The target is a ComF family protein from Rheinheimera baltica.

Target sequence: MHKPAFDTLLSVSYYKLPYQHWLQRWKFSHDLAAGDLLTQQLAAVVAQYQQQGGKLPDAILYVPMHRAKQRSRGFNPAEILAQQVAKQLKLPLLTVLYRPHQQQAQVGLSRKQRQRNLRKAFALSSQQPLPANVALVDDVVTTGATANTLCQLLRRHGVKHISLWTVAVTLFD

Starting binder sequence: SDKEKYLKKLKKIIKKIKKDPDNMPDYFLELYKVVKKNLKKKNNKKYIYKILKLILKYYKKWEEEQ

This is the structural model for those sequences.
Amino acid sequence: MHKPAFDTLLSVSYYKLPYQHWLQRWKFSHDLAAGDLLTQQLAAVVAQYQQQGGKLPDAILYVPMHRAKQRSRGFNPAEILAQQVAKQLKLPLLTVLYRPHQQQAQVGLSRKQRQRNLRKAFALSSQQPLPANVALVDDVVTTGATANTLCQLLRRHGVKHISLWTVAVTLFD
Amino acid sequence: SDKEKYLKKLKKIIKKIKKDPDNMPDYFLELYKVVKKNLKKKNNKKYIYKILKLILKYYKKWEEEQ
């Protein structure tokens, strides 16, 4: 049994209609109203969590996007979500996570080689200590492998509590 | 009045949702745009959230009746 690396999960919905459609309109059709709608829903979920006695993080981070996807799409949905939610909640946004290189040669690799490549897929751009309590924002969470890798990186740098904030989680697994 | 024009626009979009449910997510975006424009005067984001919850509740009821 694999234990999640994050401590708290806040999600607007499962990856289904209408959220599935609104995410697609935003990401692939550049419908800014869809992005704004989803941002407001995520902010509302976090605000409700706080109202029920949940503790807000000291800072917000987001999952960095693959270089190739960023070139074709022109924006990172996770970054936009994090920026807008941080603004509405008046919380610091940390832009220290990045992808140093895209690892396209994944075909033919063993499981151990894929795990090592995933650990190398992310880095921190700052030597400064991270706050103990952070939120990590992503637009959609599937298997959780990316989130777990990032959580492990953050814990190695002193983070003690990690909340995962997302618009949608997949219904599979 | 401005209020009557606003309610007329909302009623039109709700009729579109009932008539053409397969395009409901796009009609929700249309409805959201109208609500957001009108609520800017009040700067009250709680009403946007309330209306979105109501629209999703209506959508769920429609799905259950199919």

All structures and outcomes here are computed predictions, not experimental measurements.

The first variant is p.Lys33Glu + p.Lys45Glu. In the binder's second helix, Lys33 rests on target Ala33; in its third, Lys45 grazes target Gln88. The pair makes for an essentially unchanged binder in the prediction, and the starting sequence remains the working design. Both glutamates keep those contacts, and binder Leu56 now meets target Trp22. Neither contact appears to need a positive charge.

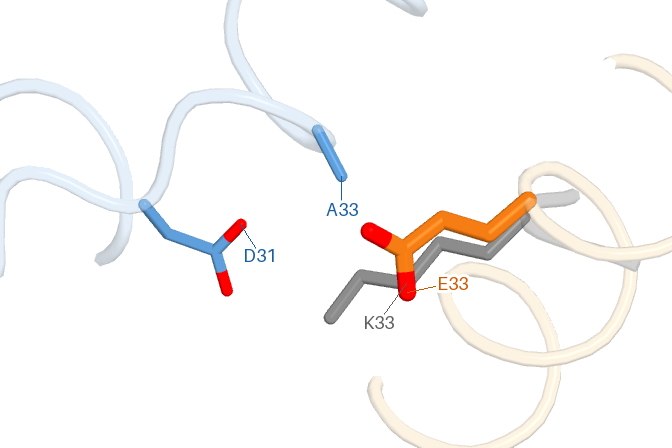
The p.Lys33Glu swap near target Asp31 and Ala33, with the old side chain gray, the new one orange and target residues blue. These views use one predicted model apiece and draw its polar contacts as dashes; only those that persist from model to model count as bonds in the text.

The swap p.Lys36Arg alters a second-helix lysine that forms a salt bridge with target Asp36. It is predicted to preserve affinity and is not adopted. Arginine makes the same bridge, so either positive side chain seems to serve.

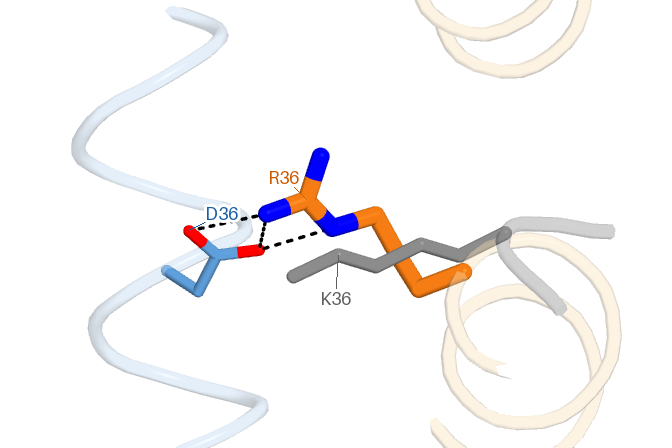
The p.Lys36Arg swap beside target Asp36.

In p.Tyr49Gln + p.Leu56His, both on the third helix, Tyr49 has no steady partner and Leu56 only brushes target Tyr19 and Gln41. The predicted effect on affinity is strongly beneficial, and this becomes the working design. Neither new residue holds a steady contact, but binder Ile48 now packs against target Gln40, and binder Ile55 against target Leu37. The helix may sit better, though the contacts do not show which swap is responsible.

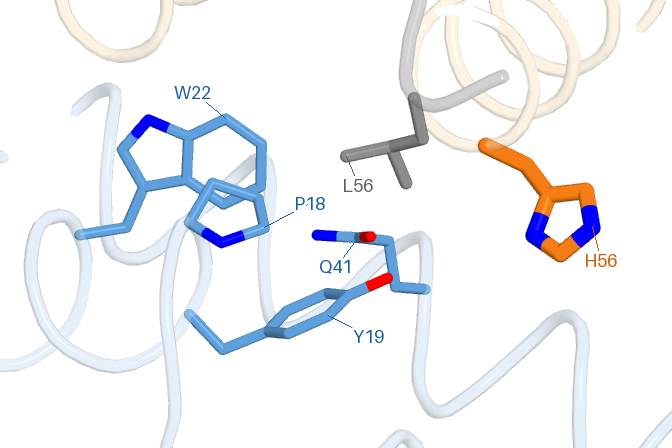
The p.Leu56His swap among target Pro18, Tyr19, Trp22 and Gln41.

Next comes p.Asp26Arg + p.Lys33Val. On the second helix, Asp26 packs and hydrogen-bonds with target His21 and pairs with target Arg25, while Lys33 now bridges to target Asp31 besides touching Ala33. The modelled result is a much worse binder, and it is discarded. No reliable complex emerges. Arginine facing target Arg25 plausibly turns attraction into repulsion, although valine also gives up a salt bridge.

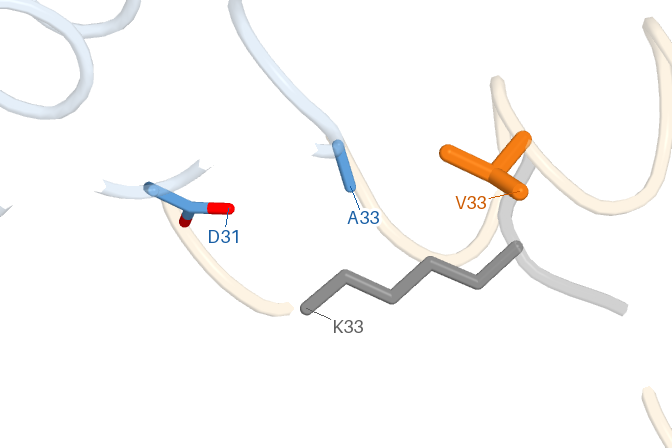
The p.Lys33Val swap near target Asp31 and Ala33.

The variant p.Leu52Glu + p.Glu63Arg changes the third helix, where Leu52 lies against target Gln40 and Gln41, and Glu63 pairs with target Lys16. It is predicted to reduce affinity sharply and is dropped. Its placement on the target is uncertain. Burying a carboxylate at position 52 could be costly, as could setting arginine against a lysine.

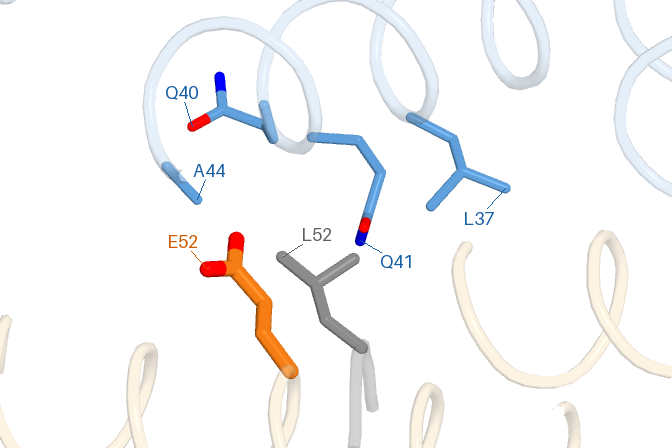
The p.Leu52Glu swap among target Leu37, Gln40, Gln41 and Ala44.

With p.Leu29Ser + p.Lys36Tyr, the second helix changes where Leu29 covers target Trp22, Ala33 and Ala34, and where Lys36 binds target Asp36. The expected effect on affinity is severely detrimental, so the working design stands. The model finds no convincing binding mode. Serine is small and polar for that hydrophobic patch, and tyrosine cannot form a salt bridge; either loss might suffice.

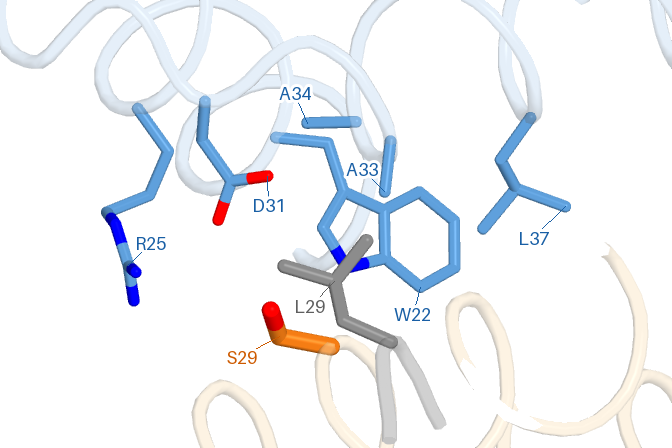
The p.Leu29Ser swap, with the variant overlaid on the earlier design's pose, near target Trp22, Ala33 and Ala34.

The pair p.Asp26Glu + p.Leu29Ile revisits the aspartate facing target His21 and Arg25 and the leucine over target Trp22, Ala33 and Ala34. It makes for a far worse predicted binder and is rejected. Glu26 keeps the hydrogen bond and salt bridge but comes close to the like-charged target Asp31. Ile29 trades target Ala33 for Arg25. Side-chain length and branching may therefore matter even when chemistry is conserved.

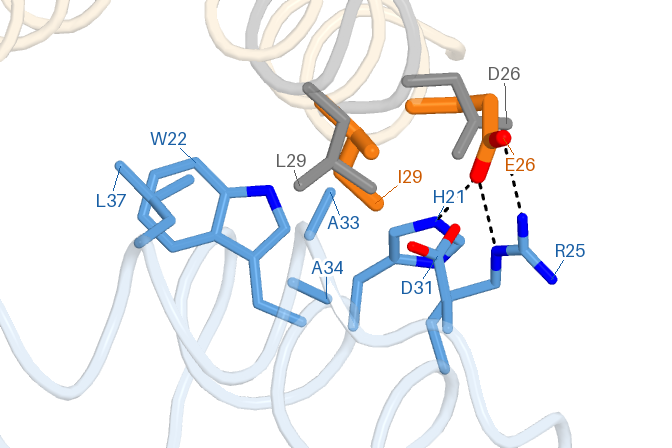
The p.Asp26Glu and p.Leu29Ile swaps among target His21, Trp22, Arg25, Asp31, Ala33 and Ala34.

The single swap p.Tyr59Phe removes the hydroxyl from a third-helix ring that rests on target Pro18. It is predicted to enhance affinity and joins the working design. Phe59 touches target Lys16 as well as Pro18, and binder Trp62 reaches target Leu17. Without a hydroxyl to satisfy, the ring probably settles more easily on this largely nonpolar surface.

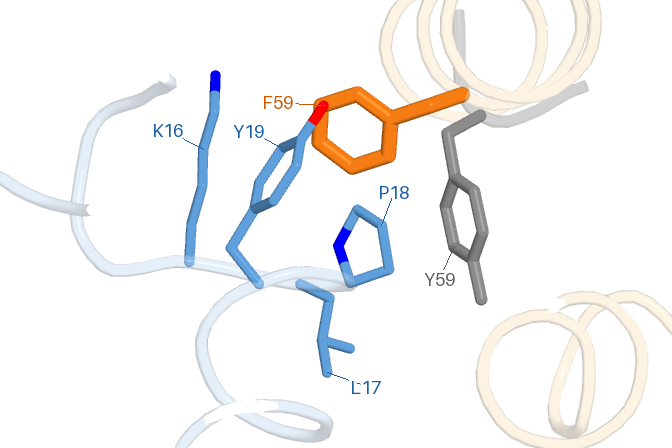
The p.Tyr59Phe swap beside target Lys16, Leu17, Pro18 and Tyr19.

In p.Pro25Ile, the second-helix proline being replaced packs against target Pro18, His21 and Trp22, and its backbone hydrogen-bonds to that tryptophan. The computed effect on affinity is strongly detrimental, and proline stays. No trustworthy pose remains to explain why. In this sequence, the bulkier residue may disturb the seating of the helix.

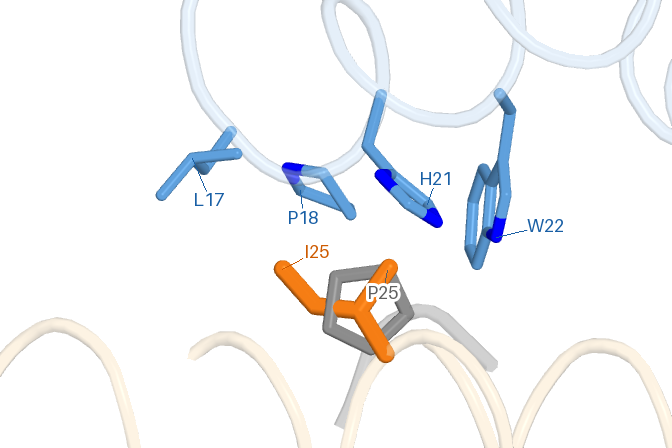
The p.Pro25Ile swap among target Leu17, Pro18, His21 and Trp22.

The variant p.Pro25Val + p.Tyr32Arg changes that proline along with Tyr32, farther down the helix, which hydrogen-bonds to target Asp36 and packs against Asp36, Leu37 and Gln40. It yields a much poorer binder in the model and is set aside. The complex cannot be placed with confidence. Losing either the proline's fit or the aromatic ring could account for this.

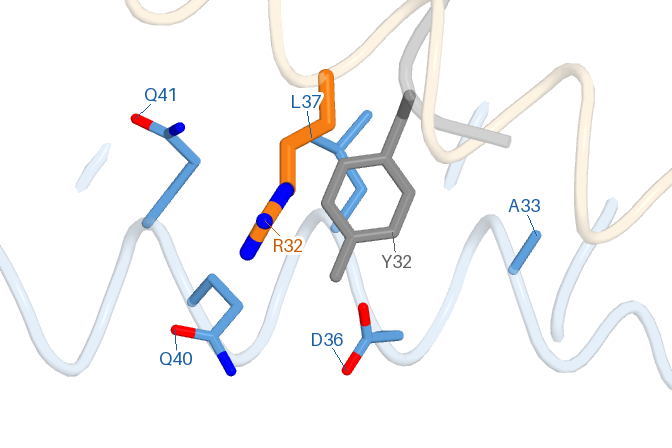
The p.Tyr32Arg swap near target Asp36, Leu37 and Gln40.

With p.Leu52Ala + p.Glu63Gln, the swaps again fall on the leucine against target Gln40 and Gln41 and the glutamate paired with target Lys16. They are predicted to enhance affinity greatly, and both are kept. Ala52 still touches target Gln40, and its backbone hydrogen-bonds to Gln41. Gln63 packs on target Lys16 and hydrogen-bonds to Ser13 and the backbone of Leu17. Binder His56 gains a hydrogen bond to the backbone of target Val12, and binder Phe59 reaches target Trp22, though some packing by binder Phe28, Tyr32 and Ile55 is lost. Alanine may let the helix approach more closely, while glutamine's amide can donate hydrogen bonds that glutamate cannot. Their separate contributions are unknown.

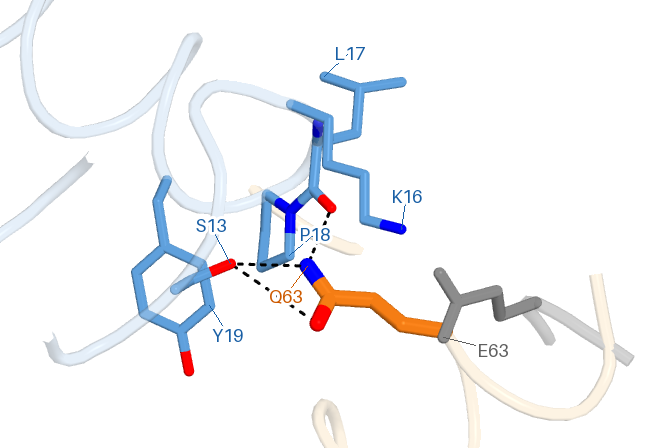
The p.Glu63Gln swap beside target Ser13, Lys16 and Leu17.

In p.Phe59Trp + p.Gln63Met, the outgoing phenylalanine sits on target Pro18 and Trp22, and the glutamine engages target Ser13, Lys16 and Leu17. The predicted effect on affinity is heavily detrimental, and neither is retained. The model gives no dependable arrangement. Tryptophan may be too large, and methionine cannot replace the amide's hydrogen bonds.

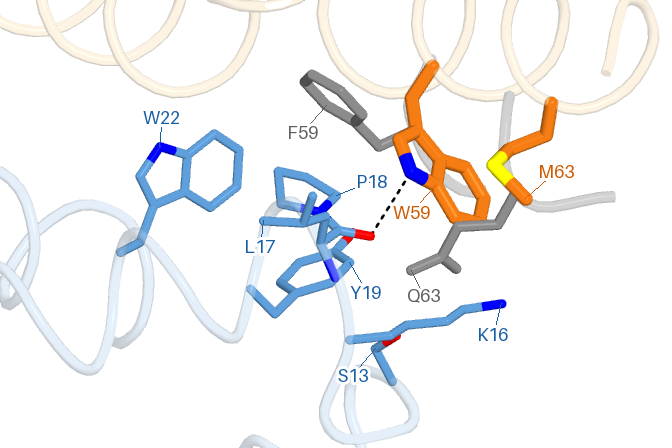
The p.Phe59Trp and p.Gln63Met swaps among target Ser13, Lys16, Leu17, Pro18 and Trp22.

The variant p.Phe28Tyr + p.Tyr32His + p.Hisedit56Asn spans both binding helices. Phe28 skims target Trp22, Tyr32 engages target Asp36 and Leu37, and His56 contacts target Val12 and Gln41. Together the swaps make for a far weaker modelled binder and are abandoned. Tyr28 packs on target Trp22 and Leu37, and His32 keeps the hydrogen bond to Asp36, but Asn56 has no steady partner. Binder Lys33, Ala52 and Ile55 also lose interactions, while binder Trp62 gains target Pro18. A loosened third helix is one possible cause.

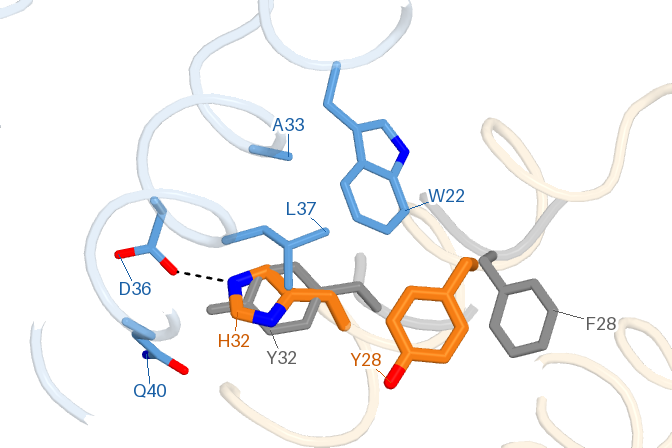
The p.Phe28Tyr and p.Tyr32His swaps near target Trp22, Asp36 and Leu37.

On its own, p.Tyr32Arg replaces the ring that hydrogen-bonds to target Asp36 and leans on Leu37. It is predicted to reduce affinity drastically, so tyrosine stays. No credible pose results. Although arginine could pair with the aspartate, the site seems to need tyrosine's combination of flat packing surface and hydroxyl.

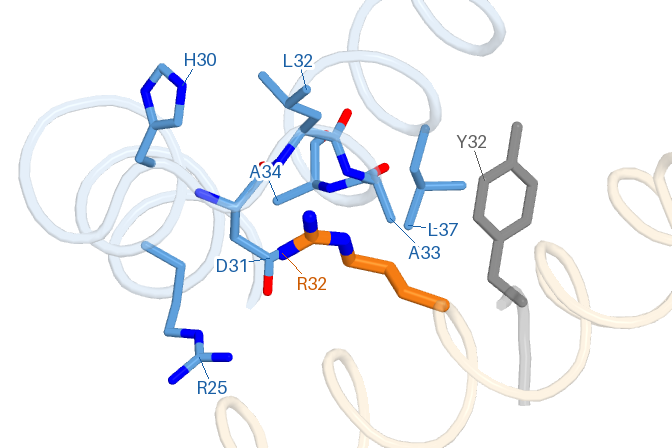
The p.Tyr32Arg swap, with the variant overlaid on the earlier design's pose, near target Asp31, Ala33 and Leu37.

In p.Lys19Asp + p.Pro25Ile + p.Lys45Gln, the lysines of the first and third helices have no steady target partners, while Pro25 still meets target Pro18, His21 and Trp22. The expected effect on affinity is beneficial, and all three enter the working design. Asp19 and Gln45 make no steady contact. Ile25 keeps the proline's interactions and adds target Leu17. Binder Gln49 reaches target Ala43, and binder His56 shifts its hydrogen bonding from target Val12 to Tyr19. Binder Lys33 loses both its bridge to target Asp31 and its unfavorable closeness to Arg25. Since p.Pro25Ile alone fared badly earlier, its value apparently depends on context, perhaps the accompanying swaps or those at positions 52 and 63.

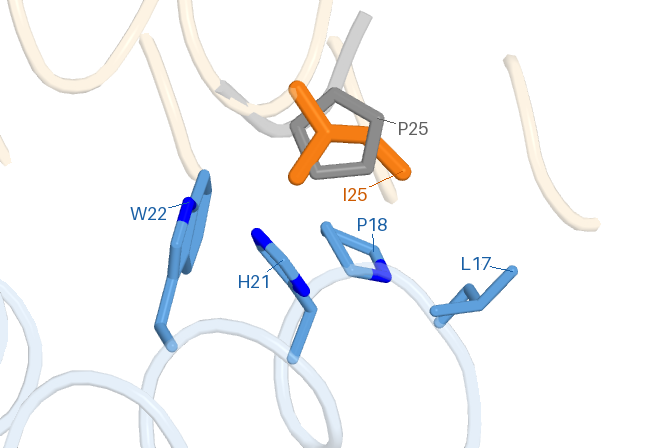
The p.Pro25Ile swap among target Leu17, Pro18, His21 and Trp22.

The pair p.Asn38Tyr + p.Asn43Gly alters a second-helix residue and a loop residue, neither in steady contact with the target. It leaves the predicted binding about the same and is not carried forward. The new residues also stay clear of the target, which probably explains the tolerance, although binder Gln63 stops packing on target Lys16.

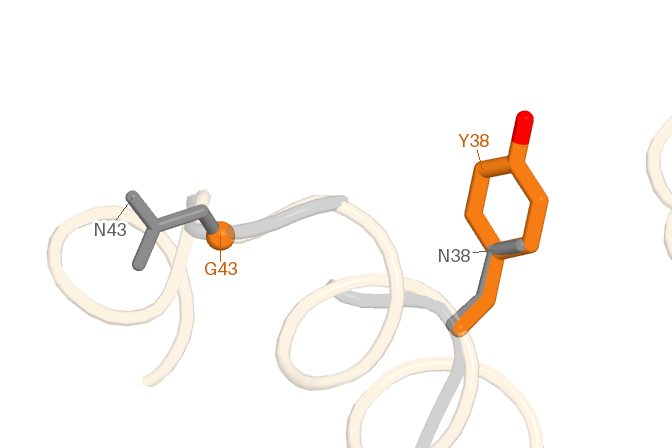
The p.Asn38Tyr and p.Asn43Gly swaps, with no target residue near enough to be drawn.

The best design overall carries p.Lys19Asp + p.Pro25Ile + p.Lys45Gln + p.Tyr49Gln + p.Leu52Ala + p.Leu56His + p.Tyr59Phe + p.Glu63Gln. It has a confidently modelled interface and is predicted to bind far better than the starting design.

Final binder sequence: SDKEKYLKKLKKIIKKIKDDPDNMIDYFLELYKVVKKNLKKKNNQKYIQKIAKLIHKYFKKWQEEQ

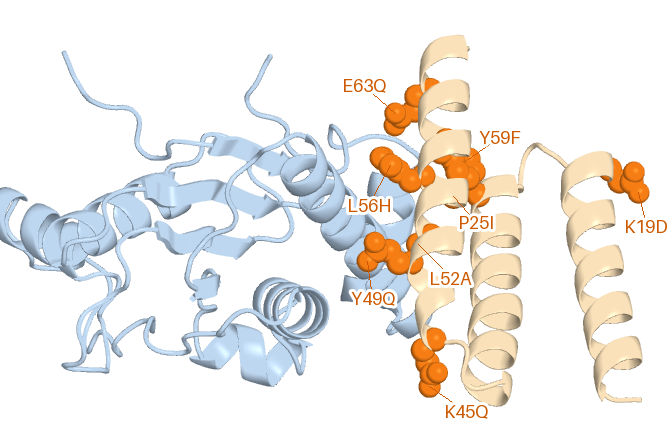
The whole final complex, with the target pale blue, the binder pale orange and side chains that differ from the start as orange spheres.

For this target, the predictions favor nonpolar cover over its Leu17, Pro18 and Trp22, supplied by binder Ile25, Ile55, Phe59 and Trp62, though isoleucine at 25 suits only some backgrounds. On the second helix they favor a short acid at 26 facing target His21, leucine at 29 over target Ala33 and Ala34, tyrosine at 32 against target Asp36 and Leu37, and lysine or arginine at 36. On the third helix they favor a small residue at 52 beside target Gln40 and Gln41, histidine at 56 near target Tyr19, and glutamine at 63 for target Ser13 and the Leu17 backbone.

The clearest things to avoid are arginine at binder position 32 and a hydroxyl on the ring at 59. Evidence from combined swaps also argues against a positive charge at 26 or 63, an acid at 52, a small polar residue at 29 and a larger ring at 59. Even conservative changes at 26 and 29 call for caution, whereas binder positions 38, 43 and 45 appear tolerant.